The target is a DUF2442 domain-containing protein: MGKGALLDEVVAGPVPCEPDIVSVTAEPGHRVLLEYETGERRRFDVSPYIHGDFYGALNDEDYFKQVQVMAGGMVIGWPNGQDIAPDDLYELSEPVE

The starting binder is an antibody Fv: VH: QVQLVQSGAEVKKPGASVKVSCKASGYTFTIRFLNWMRQAPGQGLEWMGWIIPKFGDSTYADKFQGRVTFTLDTSISTAYMELSRLRSDDTAVYYCARHSGQSSAFIGLGIWGQGTLVTVSS VL: DVVMTQSPLSLPVTLGQPASISCRSSQSLLDPNGYTLLHWYLQKPGQSPQLLIYEASNRASGVPDRFSGSGSGTDFTLKISRVEAEDVGVYYCMQALNLHQTFGQGTKLEIK

Predicted structure:
Amino acid sequence: MGKGALLDEVVAGPVPCEPDIVSVTAEPGHRVLLEYETGERRRFDVSPYIHGDFYGALNDEDYFKQVQVMAGGMVIGWPNGQDIAPDDLYELSEPVE
Amino acid sequence: QVQLVQSGAEVKKPGASVKVSCKASGYTFTIRFLNWMRQAPGQGLEWMGWIIPKFGDSTYADKFQGRVTFTLDTSISTAYMELSRLRSDDTAVYYCARHSGQSSAFIGLGIWGQGTLVTVSS
Amino acid sequence: DVVMTQSPLSLPVTLGQPASISCRSSQSLLDPNGYTLLHWYLQKPGQSPQLLIYEASNRASGVPDRFSGSGSGTDFTLKISRVEAEDVGVYYCMQALNLHQTFGQGTKLEIK
């Protein structure tokens, strides 16, 4: 079981339960600073995910800065539907103090 | 275990509609795009489009625009593909699939349903 | 739509021999960040497709190292260094650069 409360989503079978994200802040170099409900802060590099035409929209820094926490804290995303999976956000980010 | 399990085979008449289900398990359903493909007998794969379960937004291939609709029932982790005004050349195996990585567009489709045969005949 | 063209469409091969499949796109599949959005799939008889190679040259998890992908721009190649009986099936390339993704026609690999 994950570190936070069980999510309200319909989930069939074992799925890791990451804590909810309470804020996201865009940073230089296509990075985001994530704050989780536990108080944990992590930095995630979005650059490796910016592939092809759809996610290529994130190369525009003004658009990138529009990142928001979505689905009550389960994902981060951008207005036109780009998002990053919660397990990738947690597993591939680096903790910060 | 990540799995996509599709509904059983269907036989339809021309002019009808068909609704194929794709039930997801082993992951948080709303966090990955679901893609739909089809394959007519003896033919290659065609991409039909995708749905973003989080937003319910869909993108359809031009060939299917106006005849196909993707929907969700998030309470049971199930996606649906509905194809209307069926013709005999819509006879095919229909597949749902998701990407195995961070983005449905870039890592390739690593997880596929078992396929659903839809036969359209008079 | 981006047109994907495979050759050959039928590829009979002797067990243990190499095989090579070509895929050509109607436009470059290279994105502004240097990624090449070309994937290869194998559909074995009676099965769903399985991902073999993603982004032109990366083997998917569990894919034997006898499979390799290469190419850039518009011309791509899938190679099997030594064909085994389990490699029989239809191979598809797919572009995922464009929002409206497209497959090649498929290459049926058979043991002769």

The site spans several parts of the target. A loop, I50 to G52, leads into the helical residues D53, F54 and Y55. Strands supply the hydrophobic M70 and V75, and a longer loop, W78 to A85, runs into a helical region bearing the acidic D87, D88 and E91.

Residues are numbered sequentially along each chain, not by an antibody convention. All structures and changes in binding are computational predictions, and none is confirmed by measurement. Each mutant is made from the current lead, at first the starting Fv, which cannot be placed on the target with confidence.

## Mutant 1: light-chain D31F

Judged against the current lead, light-chain D31F is predicted to diminish binding. The substitution replaces a small carboxylate in CDR-L1 with an aromatic ring, removing a charge and a hydrogen-bond acceptor. Neither Fv has a reliable pose, so no particular contact accounts for the loss. The aspartate stays.

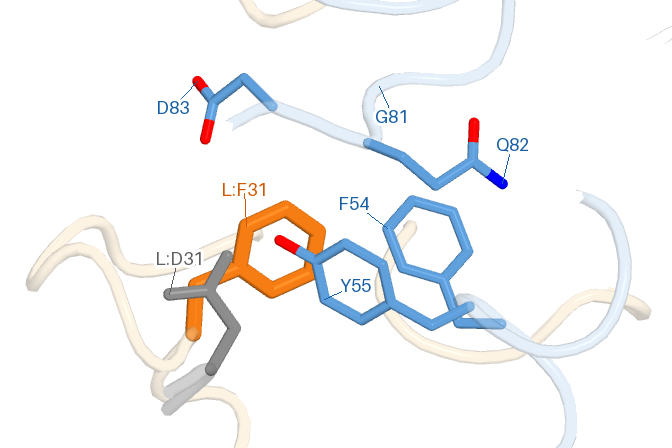
Light-chain D31F near target F54, Y55 and D83, with the lead laid onto the mutant's pose; the old side chain is gray, the new one orange and target residues blue. Dashes in these pictures mark polar contacts in a single prediction; the text goes by what most predictions agree on, which may be fewer bonds.

## Mutant 2: heavy-chain F106K

Once heavy-chain F106K is introduced, the modelled interaction weakens. A flexible cation takes the place of a hydrophobic ring in CDR-H3. The ring may help to shape the loop or offer a packing surface, but both complexes are too uncertain to tell. The substitution is dropped.

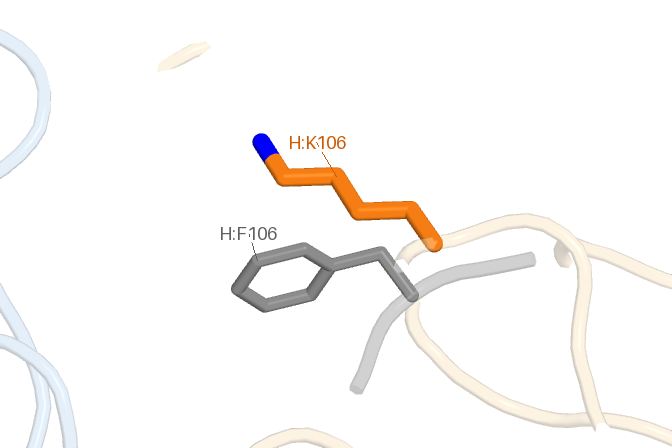
Heavy-chain F106K, with the lead laid onto the mutant's pose and no target residue close enough to draw.

## Mutant 3: heavy-chain G26Y and light-chain D31Y

Together, heavy-chain G26Y and light-chain D31Y reduce predicted affinity. The first constrains a flexible point in CDR-H1, and the second again puts a ring in place of the CDR-L1 aspartate. The result resembles that of mutant 1, but with paired changes and no dependable pose, neither can be singled out. Both are discarded.

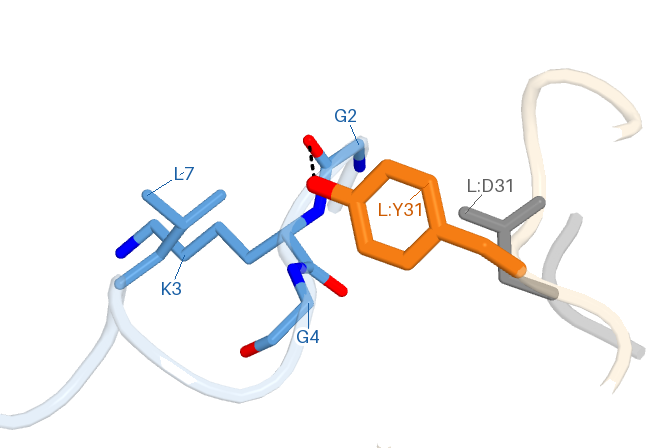
Light-chain D31Y near target G2, K3, G4 and L7, with the lead superimposed on the mutant's pose.

## Mutant 4: heavy-chain Y27F and light-chain L37V

The computed outcome of heavy-chain Y27F with light-chain L37V is a loss of target engagement. Both are conservative, removing a hydroxyl from CDR-H1 and shortening an aliphatic side chain in CDR-L1. The position of the Fv remains unresolved, so contacts offer no explanation. The starting Fv remains the current lead.

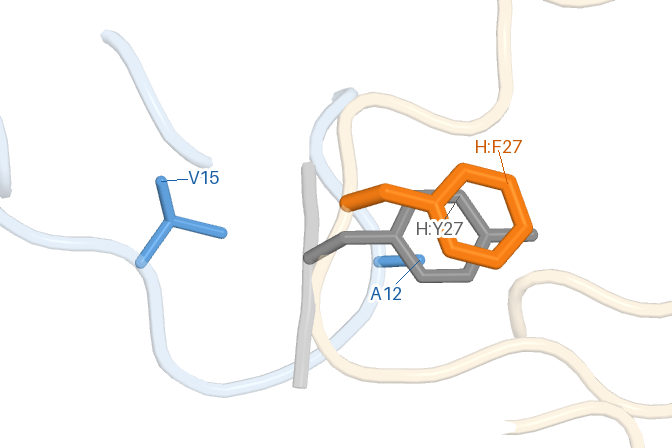
Heavy-chain Y27F beside target A12 and V15.

## Mutant 5: heavy-chain Q102M

Compared with the current lead, heavy-chain Q102M confers essentially no change in predicted binding. Methionine has about the reach of glutamine but lacks its hydrogen-bonding amide. Because neither Fv docks convincingly, this says little about what the CDR-H3 position needs in a formed interface. Glutamine is retained.

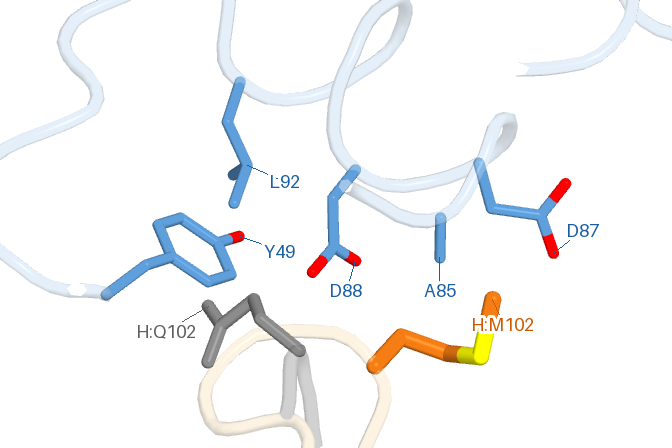
Heavy-chain Q102M with target Y49, A85, D87, D88 and L92.

## Mutant 6: heavy-chain T30Y and S104G

With heavy-chain T30Y and S104G in place, the predicted interaction strengthens, and a defined pose appears where there was none. Heavy-chain Y30, in CDR-H1, lies against target D83 and hydrogen-bonds to it. Tyrosine reaches farther than threonine and combines a packing surface with a donor suited to an acidic partner.

Heavy-chain G104, in CDR-H3, only grazes target Y55, although glycine could also act by altering the loop's conformation. This mutant alone cannot divide the credit. Both substitutions pass into the current lead.

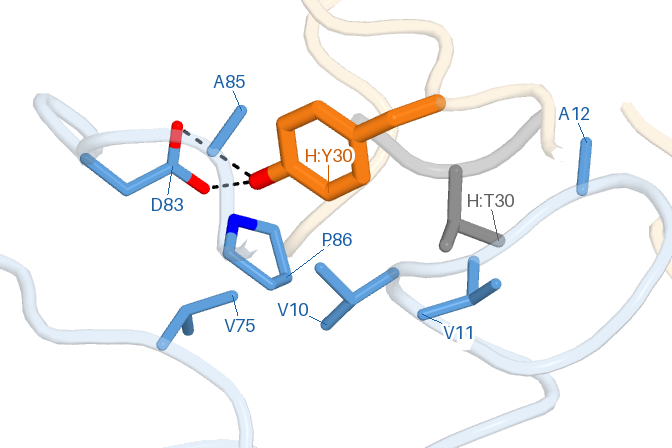
Heavy-chain T30Y near target V75, D83, A85 and P86, with the parent Fv laid onto the mutant's pose.

## Mutant 7: light-chain L97Y

The light-chain L97Y substitution sharply reduces predicted affinity. In the lead, this CDR-L3 leucine rests on target G52 while its backbone hydrogen-bonds to the backbone of target D53. With tyrosine, the pose is no longer reliable. Backbone pairing requires a close approach, which may leave too little room for a long, rigid ring. Leucine stays.

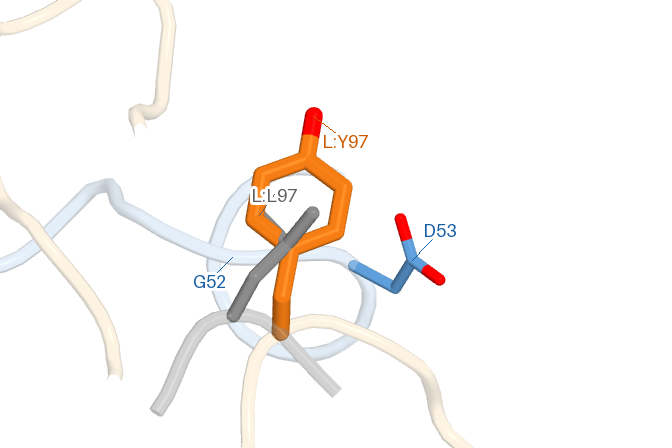
Light-chain L97Y beside target G52 and D53.

## Mutant 8: heavy-chain Y30T

For the reversion heavy-chain Y30T, the predicted outcome is a loss. The tyrosine that packs against and bonds to target D83 is gone, and the Fv no longer settles into a defined position. Since heavy-chain G104 is still present, this comparison isolates the tyrosine: it contributes in its own right, and the glycine alone does not sustain the pose. The lead keeps both.

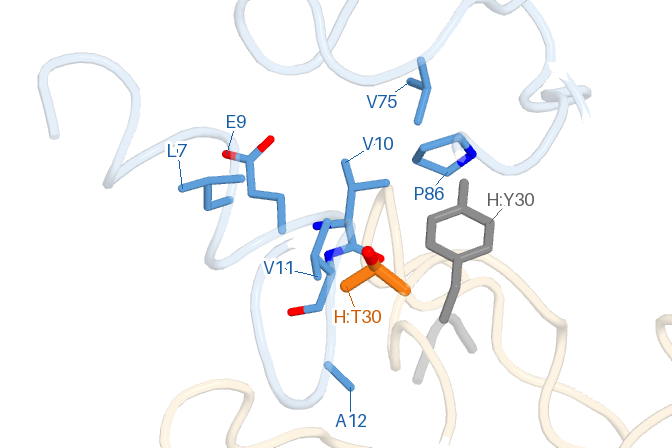
Heavy-chain Y30T laid onto the lead's pose, near target V10, V11, V75 and P86.

## Mutant 9: heavy-chain F106G

Relative to the current lead, heavy-chain F106G confers diminished binding in the model. The phenylalanine makes only glancing contact with target H51, yet without it the pose becomes uncertain. So slight a contact hardly explains the loss. As lysine is also unfavorable here, the ring may support the shape of CDR-H3, and it is retained.

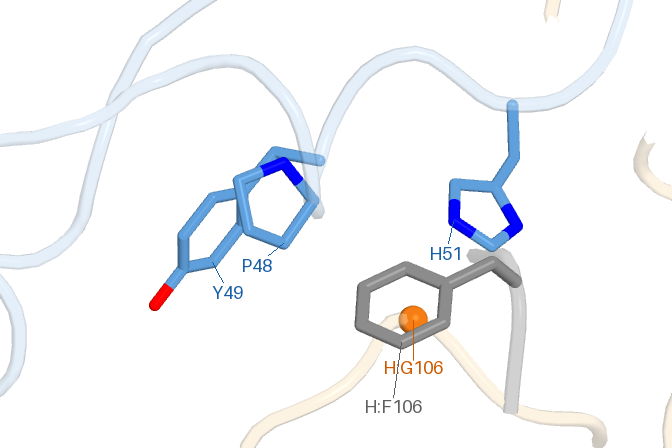
Heavy-chain F106G laid onto the lead's pose, with target P48, Y49 and H51.

## Mutant 10: heavy-chain T28F

Once heavy-chain T28F is introduced, the interaction persists at about the same predicted strength. The CDR-H1 threonine merely brushes target P16. In a shifted pose, phenylalanine packs against target M74 and P86, and heavy-chain I31 meets target A85. Added hydrophobic contact thus need not bring a net gain, and the substitution is not adopted.

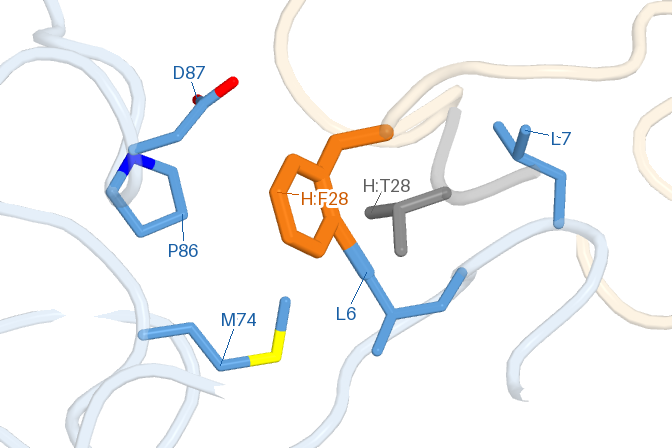
Heavy-chain T28F near target M74, P86 and D87, with the lead superimposed on the mutant's pose.

## Mutant 11: heavy-chain K54L

The heavy-chain K54L substitution enhances predicted affinity. The CDR-H2 lysine lies against target M70 and hydrogen-bonds to the backbone of target W78. Leucine gives up that bond but keeps the methionine contact, and the pose adjusts so that heavy-chain I52 packs against target G81.

A likely reason is that this patch suits a nonpolar side chain: stripping water from a charged amine can cost more than its hydrogen bond repays. This mutant becomes the current lead.

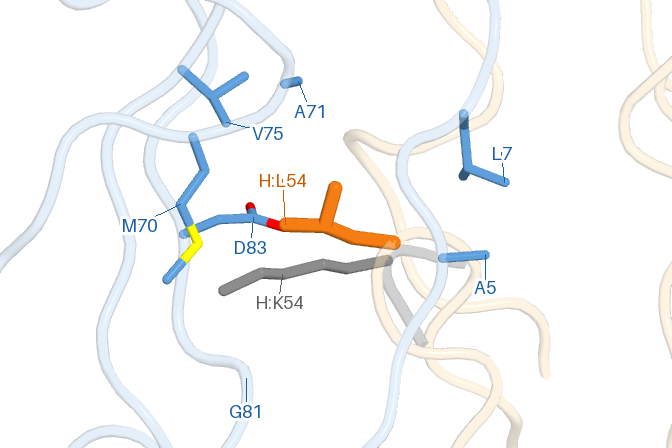
Heavy-chain K54L with target M70, A71, V75, G81 and D83.

## Mutant 12: light-chain D31E

The computed outcome of light-chain D31E is a large loss of engagement. Like aspartate, glutamate hydrogen-bonds to the backbone of target G52, and it adds packing against target H51. However, the pose moves, breaking the hydrogen bonds from light-chain N33 to target N59 and from light-chain E55 to target H51. Light-chain L37 slides from target G52 to H51, and heavy-chain I31 gains contact with target P86.

The extra methylene appears to preserve the local bond at the expense of the surrounding network. Even a substitution that conserves charge can be costly where spacing matters. Aspartate is kept.

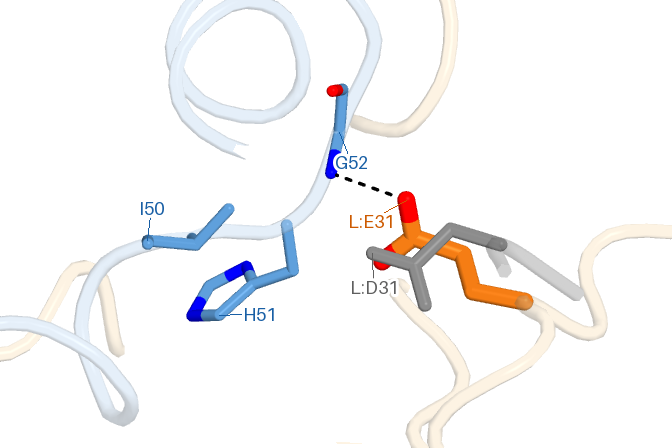
Light-chain D31E beside target I50, H51 and G52.

## Mutant 13: light-chain Y35N

Judged against the current lead, light-chain Y35N leaves predicted binding about the same. Both side chains pack against target H51 from CDR-L1, and asparagine adds a hydrogen bond to the backbone of target I50. A change of pose also brings heavy-chain L54 against target D83. These gains may simply offset the lost aromatic surface. The lead retains tyrosine.

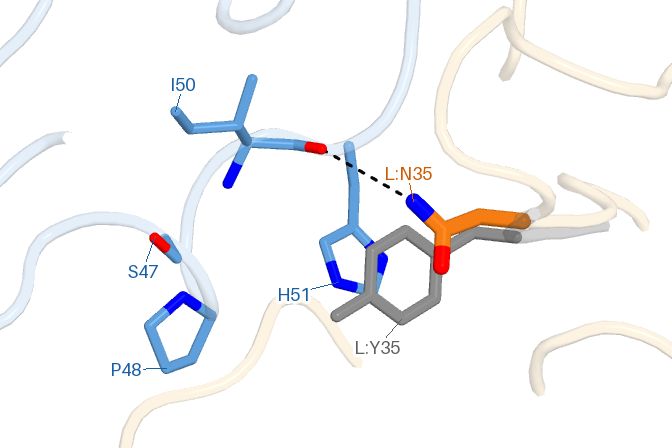
Light-chain Y35N with target S47, P48, I50 and H51.

## Mutant 14: heavy-chain W50S and light-chain Y35L

When heavy-chain W50S and light-chain Y35L are introduced together, the modelled interaction weakens greatly. In the lead, the CDR-H2 tryptophan packs against target F54 and the tyrosine against target H51; the mutant has no trustworthy pose. Since mutant 13 tolerates loss of the tyrosine ring, the tryptophan is the likelier cause, as serine cannot replace its broad surface. Neither substitution is tested alone, however, and both are discarded.

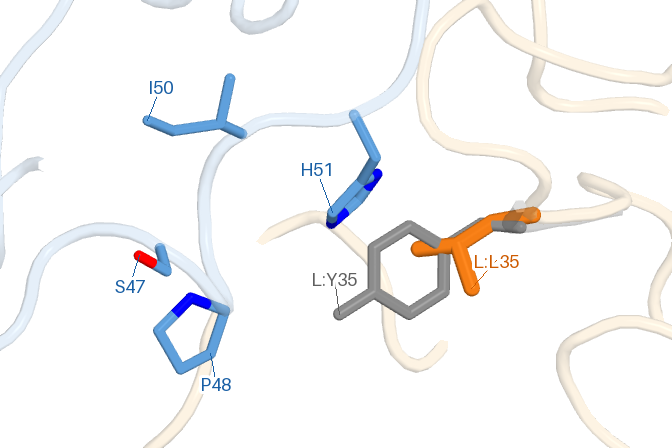
Light-chain Y35L with target S47, P48, I50 and H51.

## Mutant 15: heavy-chain I31G

The heavy-chain I31G substitution is predicted to enhance affinity. The CDR-H1 isoleucine has no consistent target contact, whereas the glycine backbone hydrogen-bonds to target D83. As the pose shifts, heavy-chain R32 forms a salt bridge with target D87, and heavy-chain L54 packs against target D83.

Removing a bulky, β-branched side chain plausibly lets the loop present its backbone and the neighboring arginine to this acidic surface. The substitution is carried forward.

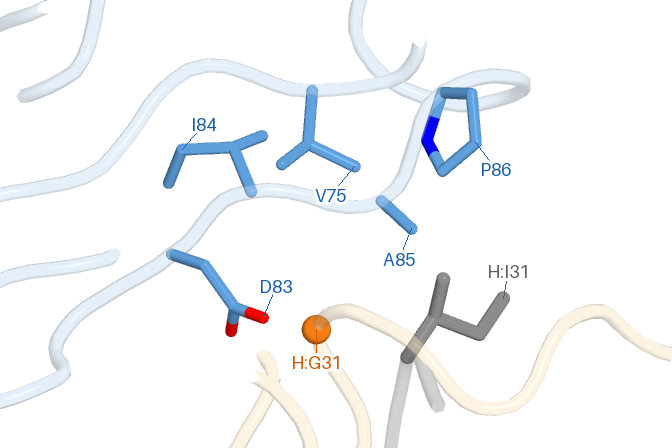
Heavy-chain I31G with target V75, D83, I84, A85 and P86.

## The resulting Fv and what the target favors

The best design carries heavy-chain T30Y, I31G, K54L and S104G, with the light chain unchanged: VH: QVQLVQSGAEVKKPGASVKVSCKASGYTFYGRFLNWMRQAPGQGLEWMGWIIPLFGDSTYADKFQGRVTFTLDTSISTAYMELSRLRSDDTAVYYCARHSGQSGAFIGLGIWGQGTLVTVSS VL: DVVMTQSPLSLPVTLGQPASISCRSSQSLLDPNGYTLLHWYLQKPGQSPQLLIYEASNRASGVPDRFSGSGSGTDFTLKISRVEAEDVGVYYCMQALNLHQTFGQGTKLEIK

It is predicted to bind far better than the starting Fv, although its interface is modelled with only moderate confidence. Some contacts have moved along the way: heavy-chain Y30 now packs against target A71 and V75, and heavy-chain F106 against target Y55.

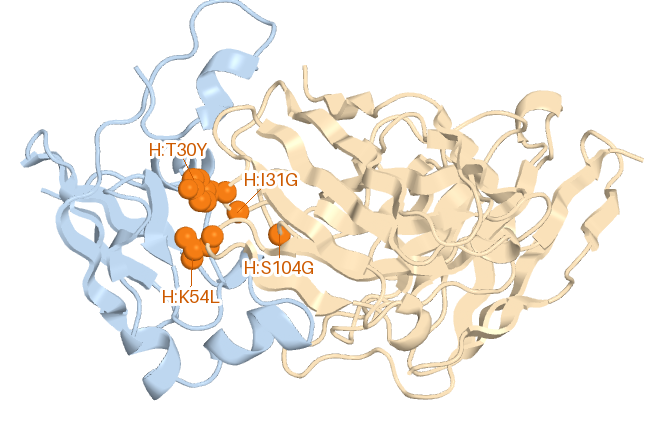
The whole final complex, with the target pale blue, the binder pale orange and side chains that differ from the start as orange spheres.

Along the target's strands and acidic stretch, the predictions favor tyrosine at heavy-chain 30, glycine at heavy-chain 31 for backbone bonding to target D83, and leucine over lysine at heavy-chain 54. That leucine joins heavy-chain I52 and F55 in a nonpolar cluster over target M70 and G81. Heavy-chain R32 pairs with target D87 and D88, and heavy-chain Q102 bonds to target E91, though neither is varied in this pose.

Around target F54 and Y55, the models favor large hydrophobic side chains, supplied by heavy-chain F33, W50 and F106 and light-chain L99. At target I50 to D53, they favor a precise fit: a short aspartate at light-chain 31 and leucine at light-chain 97, accompanied by hydrogen bonds from light-chain N33, E55 and N98.

Heavy-chain 28 and light-chain 35 each tolerate a quite different side chain without predicted gain. The changes to avoid, on these predictions, are enlarging light-chain 31 or 97 and removing the rings at heavy-chain 30, 106 and probably 50.